# A nanobody against a helical Hpt protein surface

A surface that mixes hydrocarbon with charge poses a double problem: a binder must cover the nonpolar side chains without stripping water from charged groups that it cannot pair. Here, such a surface belonged to an Hpt domain-containing protein from Rhodobacterales, possibly represented by a single domain. All structures and binding effects described were predicted by computation, and none was measured in a laboratory.

Target sequence: MMNEQMIPGIGRIRARFLEMLPDRLNELEDFFAEMQEDSLDMEALDQSQGILHKIAGTAGTLGLQELGDMARTCENNIVGLMKNGTPDLEQVFIDLGRFFAIAEEALEDWPVAQAKYA

Starting nanobody sequence: QVQLQESGGGLVQAGGSLRLSCAASGNIFRVYFWGWYRQAPGKERELVAGITPRNITFYADSVKGRFTISRDNAKNTVYLQMNSLKPEDTAVYYCAVKTPGGDDAGGTTAYWGQGTQVTVSS

Here is the predicted structure of the unmutated complex.
């Protein structure tokens, strides 16, 4: 939901955010590519929650509220997995899938980023 | 809203292979998780393999290295290749997908197939 009285230049900031988003998704994908419940890669989890933390803190102010909210859910899941073993990795994967779907939808709706890569 | 059609189950000797298929139809553009679950008599249903939109895969420890999940987006179909089958793999296998929830904002809805029997004889 966009509020035109938000930060001046917000459209340019949103464009830069969306231009960099594919790289963040690729990093997350790489971190989880071989993750297993019985041998969690704590460094990969820590880096992943850091990526999601930054997205969660930024996306809402750029009018990408759903993306930011889902990033926060995934961040919280990963932190919980690391600290308490809950939620389990299965739930982390499921919610990360939802995050990816929301992120890809945001990229499809933004023609400037897509046009730059076509 | 989503309908799932499973196929490929049956009876097989230990050490054999089967390939399960799950074709999805209906309102499928919002699916964000594809999974194969199984349930043996007297046991809880468990996720066997799952796949995300960016093809990140999850496997239960008991099947890792023997089972492979994959998707064909053009056919809206997910597959489970099951190799080196053991009697312990005997179960009803269910395909499931997850979409954003219909009743709750931000919620999740799961849709399930009717199941296909896999029986592995020793």
């Amino acid at each position: 939901m966009m509020n035109e009285q938000m930060i001046p230049g917000i459209g340019r900031i949103r464009a830069r955010f969306l231009e960099m988003l594919p790289d963040r998704l690729n990093e997350l994908e790489d971190f989880f590519a071989e993750m297993q419940e019985d041998s969690l890669d704590m460094e990969a989890l820590d880096q992943s929650q850091g990526i999601l933390h930054k997205i969660a803190g930024t996306a809402g102010t750029l009018g990408l509220q759903e993306l930011g909210d889902m990033a926060r859910t995934c961040e919280n899941n990963i932190v919980g997995l690391m600290k308490n073993g809950t939620p389990d990795l299965e739930q982390v994967f499921i919610d990360l899938g939802r995050f990816f779907a929301i992120a890809e939808e945001a990229l499809e709706d933004w023609p400037v980023a897509q046009a730059k890569y076509a | 809203q989503v309908q799932l059609q499973e196929s490929g189950g049956g009876l097989v000797q230990a050490g054999g292979s089967l390939r399960l298929s799950c074709a999805a139809s209906g309102n499928i553009f919002r699916v964000y998780f594809w999974g194969w679950y199984r349930q043996a008599p007297g046991k809880e249903r468990e996720l066997v393999a799952g796949i995300t939109p960016r093809n990140i895969t999850f496997y239960a420890d008991s099947v890792k290295g023997r089972f492979t999940i994959s998707r064909d987006n053009a056919k809206n179909t997910v597959y489970l290749q099951m190799n080196s089958l053991k009697p312990e793999d005997t179960a009803v296998y269910y395909c499931a997908v997850k979409t954003p929830g219909g009743d709750d904002a931000g919620g999740t809805t799961a849709y399930w197939g009717q199941g296909t029997q896999v029986t592995v004889s020793s």

Numbering runs sequentially along each chain and follows no antibody scheme. On the target's helices, F32, F93, I94 and F100 lay alongside acidic E29 and E104 and basic R98. The binder's CDR2 loop approached target E29, F93 and F100, while CDR1 and CDR3 met target I94 and R98. Each step mutated the best design so far and was compared with it.

## Step 1: G to E at position 106

Changing G to E at position 106, in CDR3, was predicted to be tolerated, and the starting design was kept. The glycine backbone had formed a hydrogen bond to target R98, whereas the glutamate made no persistent contact. That bond therefore appeared dispensable.

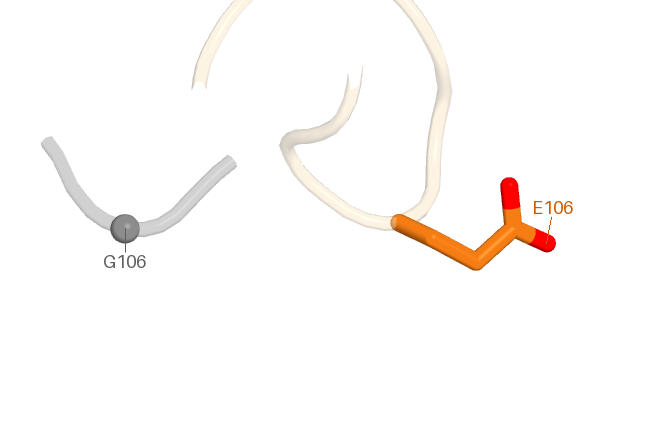
G to E at position 106, with the old binder overlaid on the new pose, the old side chain gray, the new orange, and no target residue (otherwise blue) near enough to draw. Here and below, any dashes link polar atoms that lie close in one sampled model; the text follows the consensus of the predictions, so the two can differ.

## Step 2: R to M at position 54

With R to M at position 54, in CDR2, predicted affinity was far lower, and the mutation was dropped. The arginine had lain against target L25, E29 and F100, hydrogen-bonded to N26, and formed salt bridges with E29 and E104. The methionine variant yielded no reliable pose. Methionine is long but uncharged, which suggested that this acidic patch needed a positive partner.

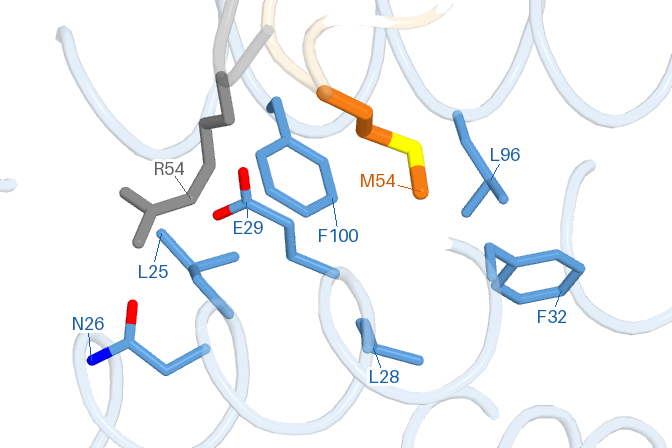
R to M at position 54, with target L25, N26, E29 and F100.

## Step 3: F to V at position 33

The mutation F to V at position 33, in CDR1, was strongly disfavored by the calculation and was discarded. Both side chains touched target I94. Elsewhere, binder R30 gained a salt bridge to target E66, while binder F58 and D61 lost contact with target L89 and D38, respectively. The small valine may have filled the space less well, although the contacts alone did not explain so large a penalty.

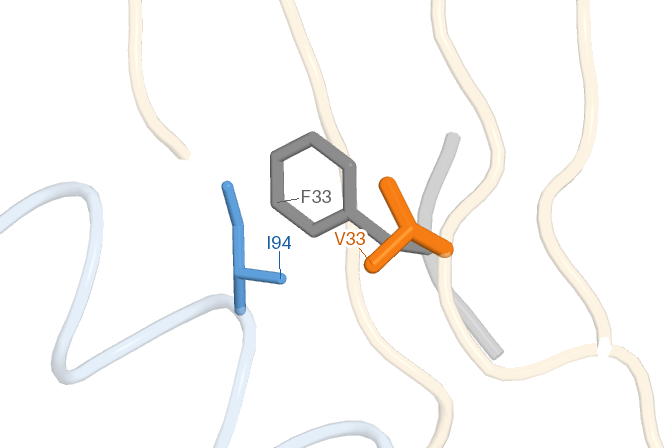
F to V at position 33, with target I94.

## Step 4: G to R at position 106

Replacing G with R at position 106 left predicted affinity about the same, so glycine stayed. A salt bridge to target D95 replaced the backbone hydrogen bond to target R98, and binder R30 and K64 paired with target E66 and D38. Binder F58 and D61 lost the same contacts as in step 3. Exposed ion pairs must compete with water, which may be why the new ones brought no net gain.

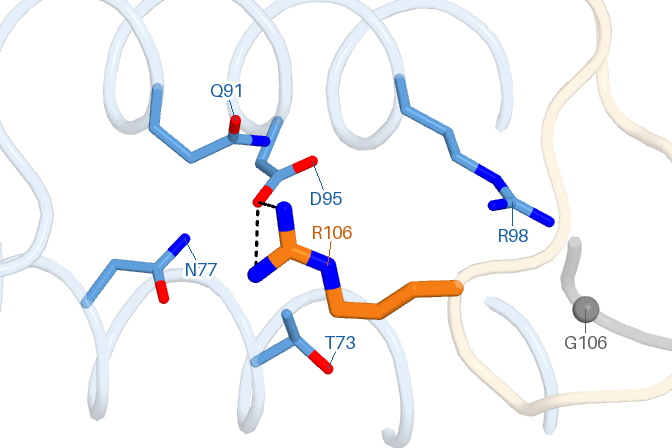
G to R at position 106, with the old binder overlaid on the new pose and target D95 and R98 among the residues drawn.

## Step 5: K to L at position 98

The change from K to L at position 98, in CDR3, was predicted to be tolerated but was not adopted. Leucine rested against target I94 just as lysine had. The contact probably relied on the hydrocarbon portion of lysine, with little contribution from its charge.

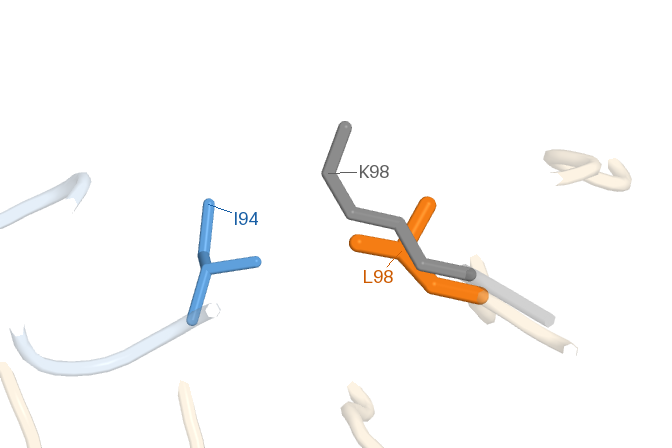
K to L at position 98, with target I94.

## Step 6: I to F at position 56

Mutating I to F at position 56, in CDR2, was predicted to be damaging, and isoleucine was retained. Isoleucine had reached target E29, F32, F93 and F100. Phenylalanine kept F32 and F93 but lost E29 and F100, although binder R54 gained packing against target E104. The flat, rigid ring apparently fitted this aromatic patch less well than a branched chain.

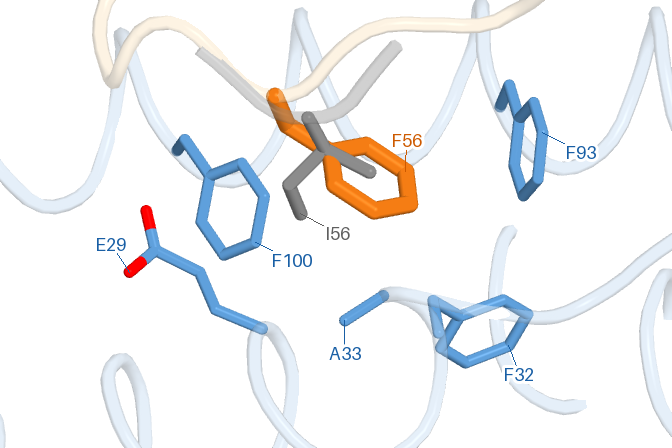
I to F at position 56, with target E29, F32, F93 and F100.

## Step 7: I to L at position 56

With I to L at position 56, predicted affinity was higher, and this variant became the best design so far. Leucine touched the same target residues as isoleucine, and binder R54 gained packing against target E104. That gain had also appeared in step 6, so it was not a sufficient explanation. Moving the branch point may have improved the local fit.

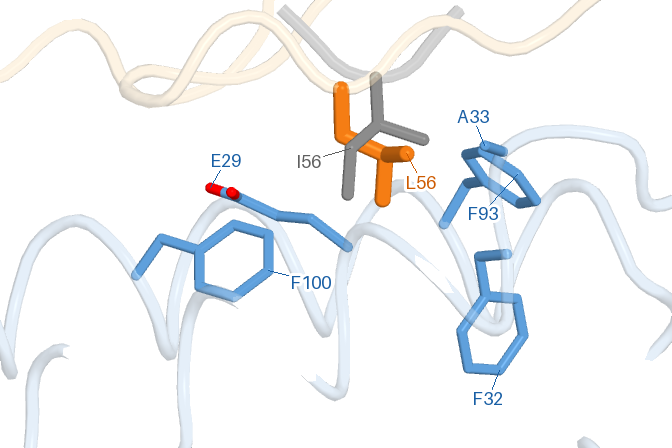
I to L at position 56, with target E29, F32, F93 and F100.

## Step 8: R to K at position 54

The calculation disfavored R to K at position 54, so arginine remained. Lysine preserved the hydrogen bond to target N26, the salt bridge to E29 and packing against F100, but it lost L25 and E104. Positive charge alone thus seemed insufficient. Arginine's longer reach and broad guanidinium group probably allowed it to span the target's glutamates.

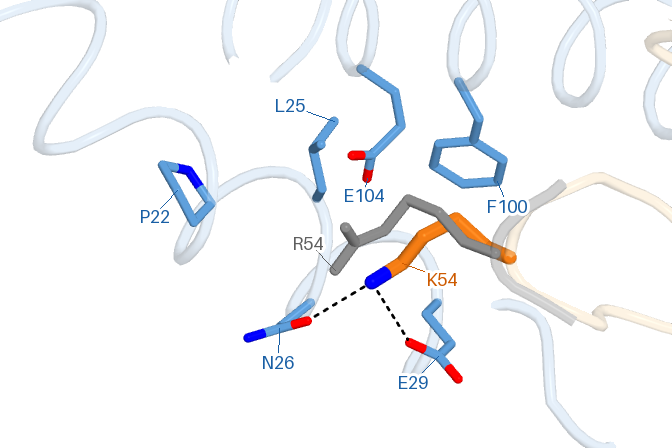
R to K at position 54, with target L25, N26, E29, F100 and E104.

## Step 9: T to I at position 52

Exchanging T for I at position 52, in CDR2, was predicted to be advantageous and was carried forward. Threonine had touched only target G97, while isoleucine also reached F93 and L96. Binder F33 and P53 gained contact with target F93 and F100, respectively. Binder L56 traded target F93 for A33, and R54 lost its packing against target E104. Replacing a hydroxyl with a larger hydrocarbon group plausibly filled the nonpolar space beside target G97, which has no side chain.

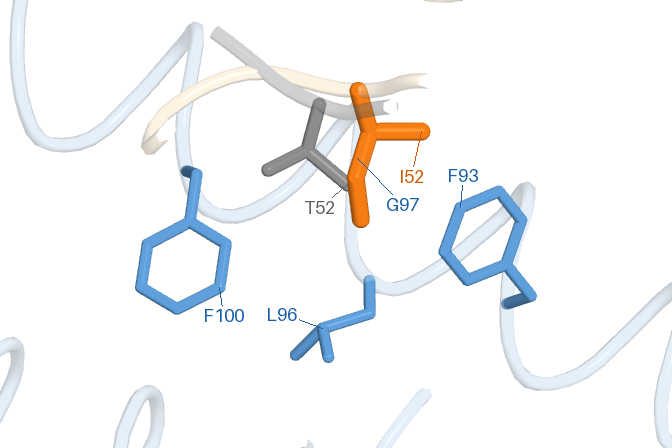
T to I at position 52, with target F93, L96, G97 and F100.

## Step 10: F to P at position 33 and K to R at position 98

Together, F to P at position 33 and K to R at position 98 gave far lower predicted affinity, and neither was kept. The phenylalanine had covered target F93 and I94, but proline only grazed I94 and R98. The binder's new arginine retained target I94 while bringing its charge close to target R98. Binder Y32 lost target G97 and R98, and new peripheral salt bridges did not compensate. Loss of the ring, a constrained backbone and charge repulsion were all possible causes that this step could not separate.

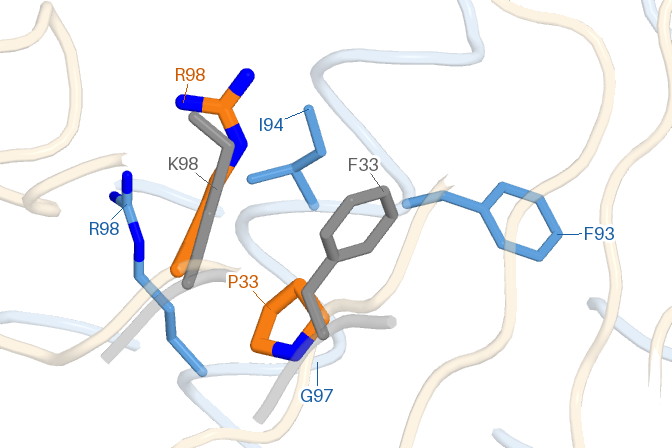
F to P at position 33 and K to R at position 98, with target F93, I94, G97 and R98.

## Step 11: L to F at position 56

Substituting L with F at position 56 was disfavored by the calculation, and leucine was kept. The ring retained target F32 and A33 and added Q36, F93 and L96, but gave up E29 and F100. The same losses had occurred in step 6, suggesting that where this side chain sat mattered more than how widely it reached.

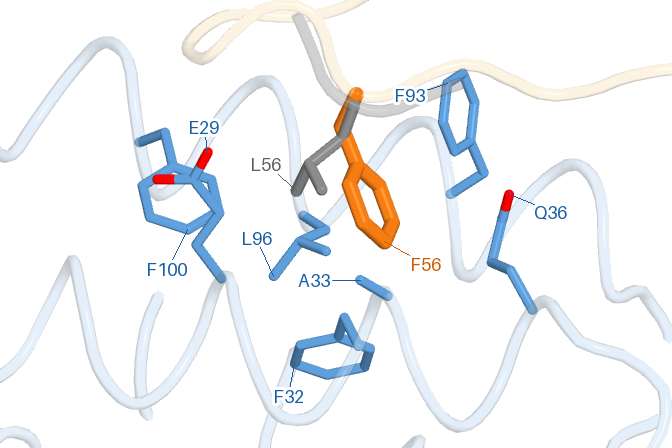
L to F at position 56, with target E29, F32, A33, Q36, F93, L96 and F100.

## Step 12: Y to F at position 32 and L to V at position 56

Combining Y to F at position 32, in CDR1, with L to V at position 56 raised predicted affinity, and both entered the best design so far. Without its hydroxyl, the binder's ring at 32 still lay against target G97 and R98. Valine kept target E29 and F32, lost A33 and F100, and picked up F93. Binder D61 gained a hydrogen bond to the backbone of target D38, while R54 lost packing against target E29. A smaller residue may have suited the space beside binder I52, but neither mutation was tested alone.

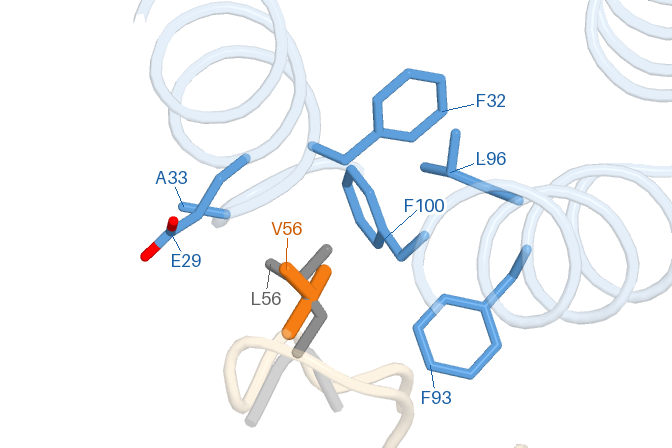
L to V at position 56, with target E29, F32, A33, F93 and F100.

## Step 13: G to R at position 107

Predicted affinity was essentially unchanged by G to R at position 107, in CDR3, and glycine was retained. Both residues hydrogen-bonded to target R98 through the backbone, an interaction that needs no particular side chain.

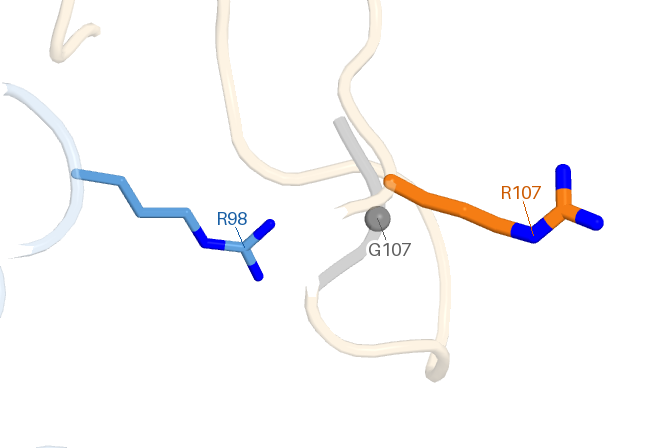
G to R at position 107, with target R98.

## Step 14: G to K at position 50 and I to L at position 52

The CDR2 pair G to K at position 50 and I to L at position 52 was predicted to be severely damaging and was set aside. Glycine had only brushed target F93, while isoleucine had nestled against F93, L96, G97 and F100. No dependable pose emerged for the variant. Lysine may have crowded a nonpolar region with bulk and charge, or leucine may have fitted poorly; their effects were not isolated.

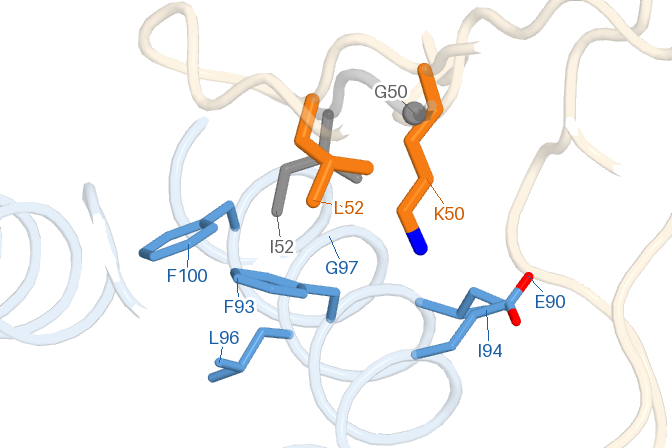
G to K at position 50 and I to L at position 52, with target F93, L96, G97 and F100.

## Step 15: G to E at position 107

The mutation G to E at position 107 was predicted to be tolerated, leaving the best design so far unchanged. The backbone hydrogen bond to target R98 persisted, and no salt bridge formed. With opposite charges giving similar results, the side chain here probably faced solvent.

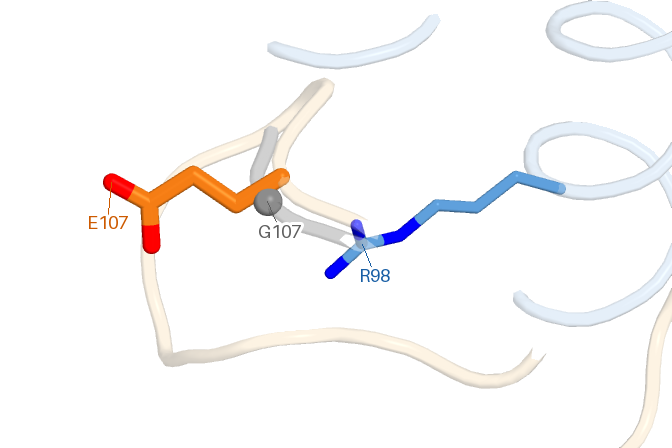
G to E at position 107, with target R98.

## Step 16: G to P at position 106

The calculation was indifferent to G to P at position 106, which was not adopted. In this design the glycine made only marginal contact with target R98, whereas proline accepted a hydrogen bond from it through the backbone. As in step 1, that bond seemed to matter little.

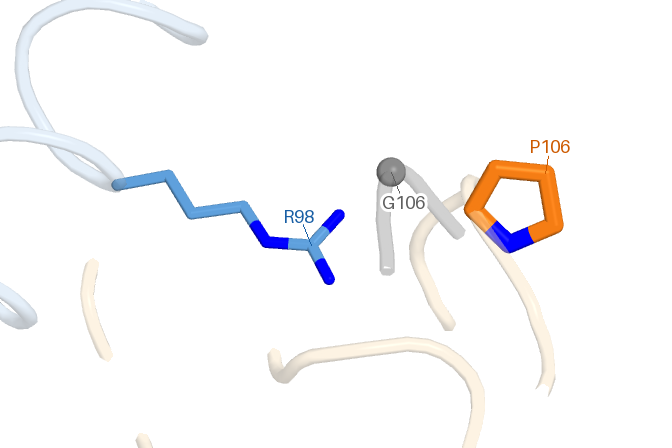
G to P at position 106, with target R98.

## The resulting design

The best design overall came from step 12 and carried Y to F at position 32, T to I at position 52 and I to V at position 56. Its predicted affinity was far higher than that of the start, and its interface was modelled with confidence.

Final nanobody sequence: QVQLQESGGGLVQAGGSLRLSCAASGNIFRVFFWGWYRQAPGKERELVAGIIPRNVTFYADSVKGRFTISRDNAKNTVYLQMNSLKPEDTAVYYCAVKTPGGDDAGGTTAYWGQGTQVTVSS

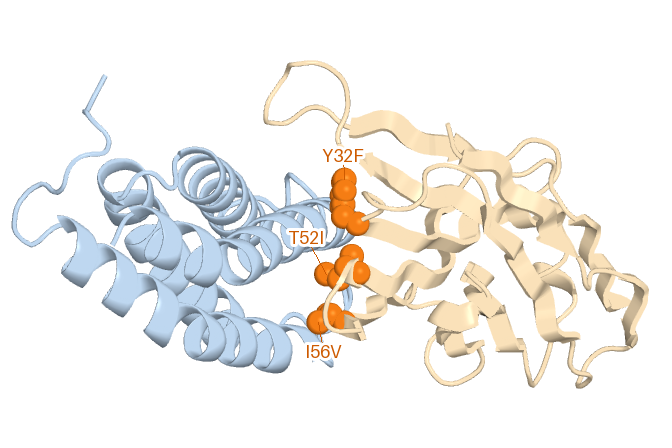
The final complex, with the target pale blue, the binder pale orange and side chains differing from the start as orange spheres.

## What this target wants from a binder

The predictions favored an interface centered on CDR2. Binder position 54 called for arginine, pairing with target E29 and E104 and hydrogen-bonding to N26. Position 52 did well with isoleucine against target F93, L96, G97 and F100. Position 56 preferred a compact aliphatic residue near target E29 and F32, either leucine or, alongside phenylalanine at binder position 32, valine. At binder position 33, phenylalanine covering target F93 and I94 fared best.

The calculations argued against lysine or methionine at 54, phenylalanine at 56 and valine at 33, as well as the combinations of proline at 33 with arginine at 98, and lysine at 50 with leucine at 52. Leucine at 98 and the substitutions at 106 and 107 made little predicted difference. Close nonpolar fit beside a well-placed arginine was favored over extra charge at the rim.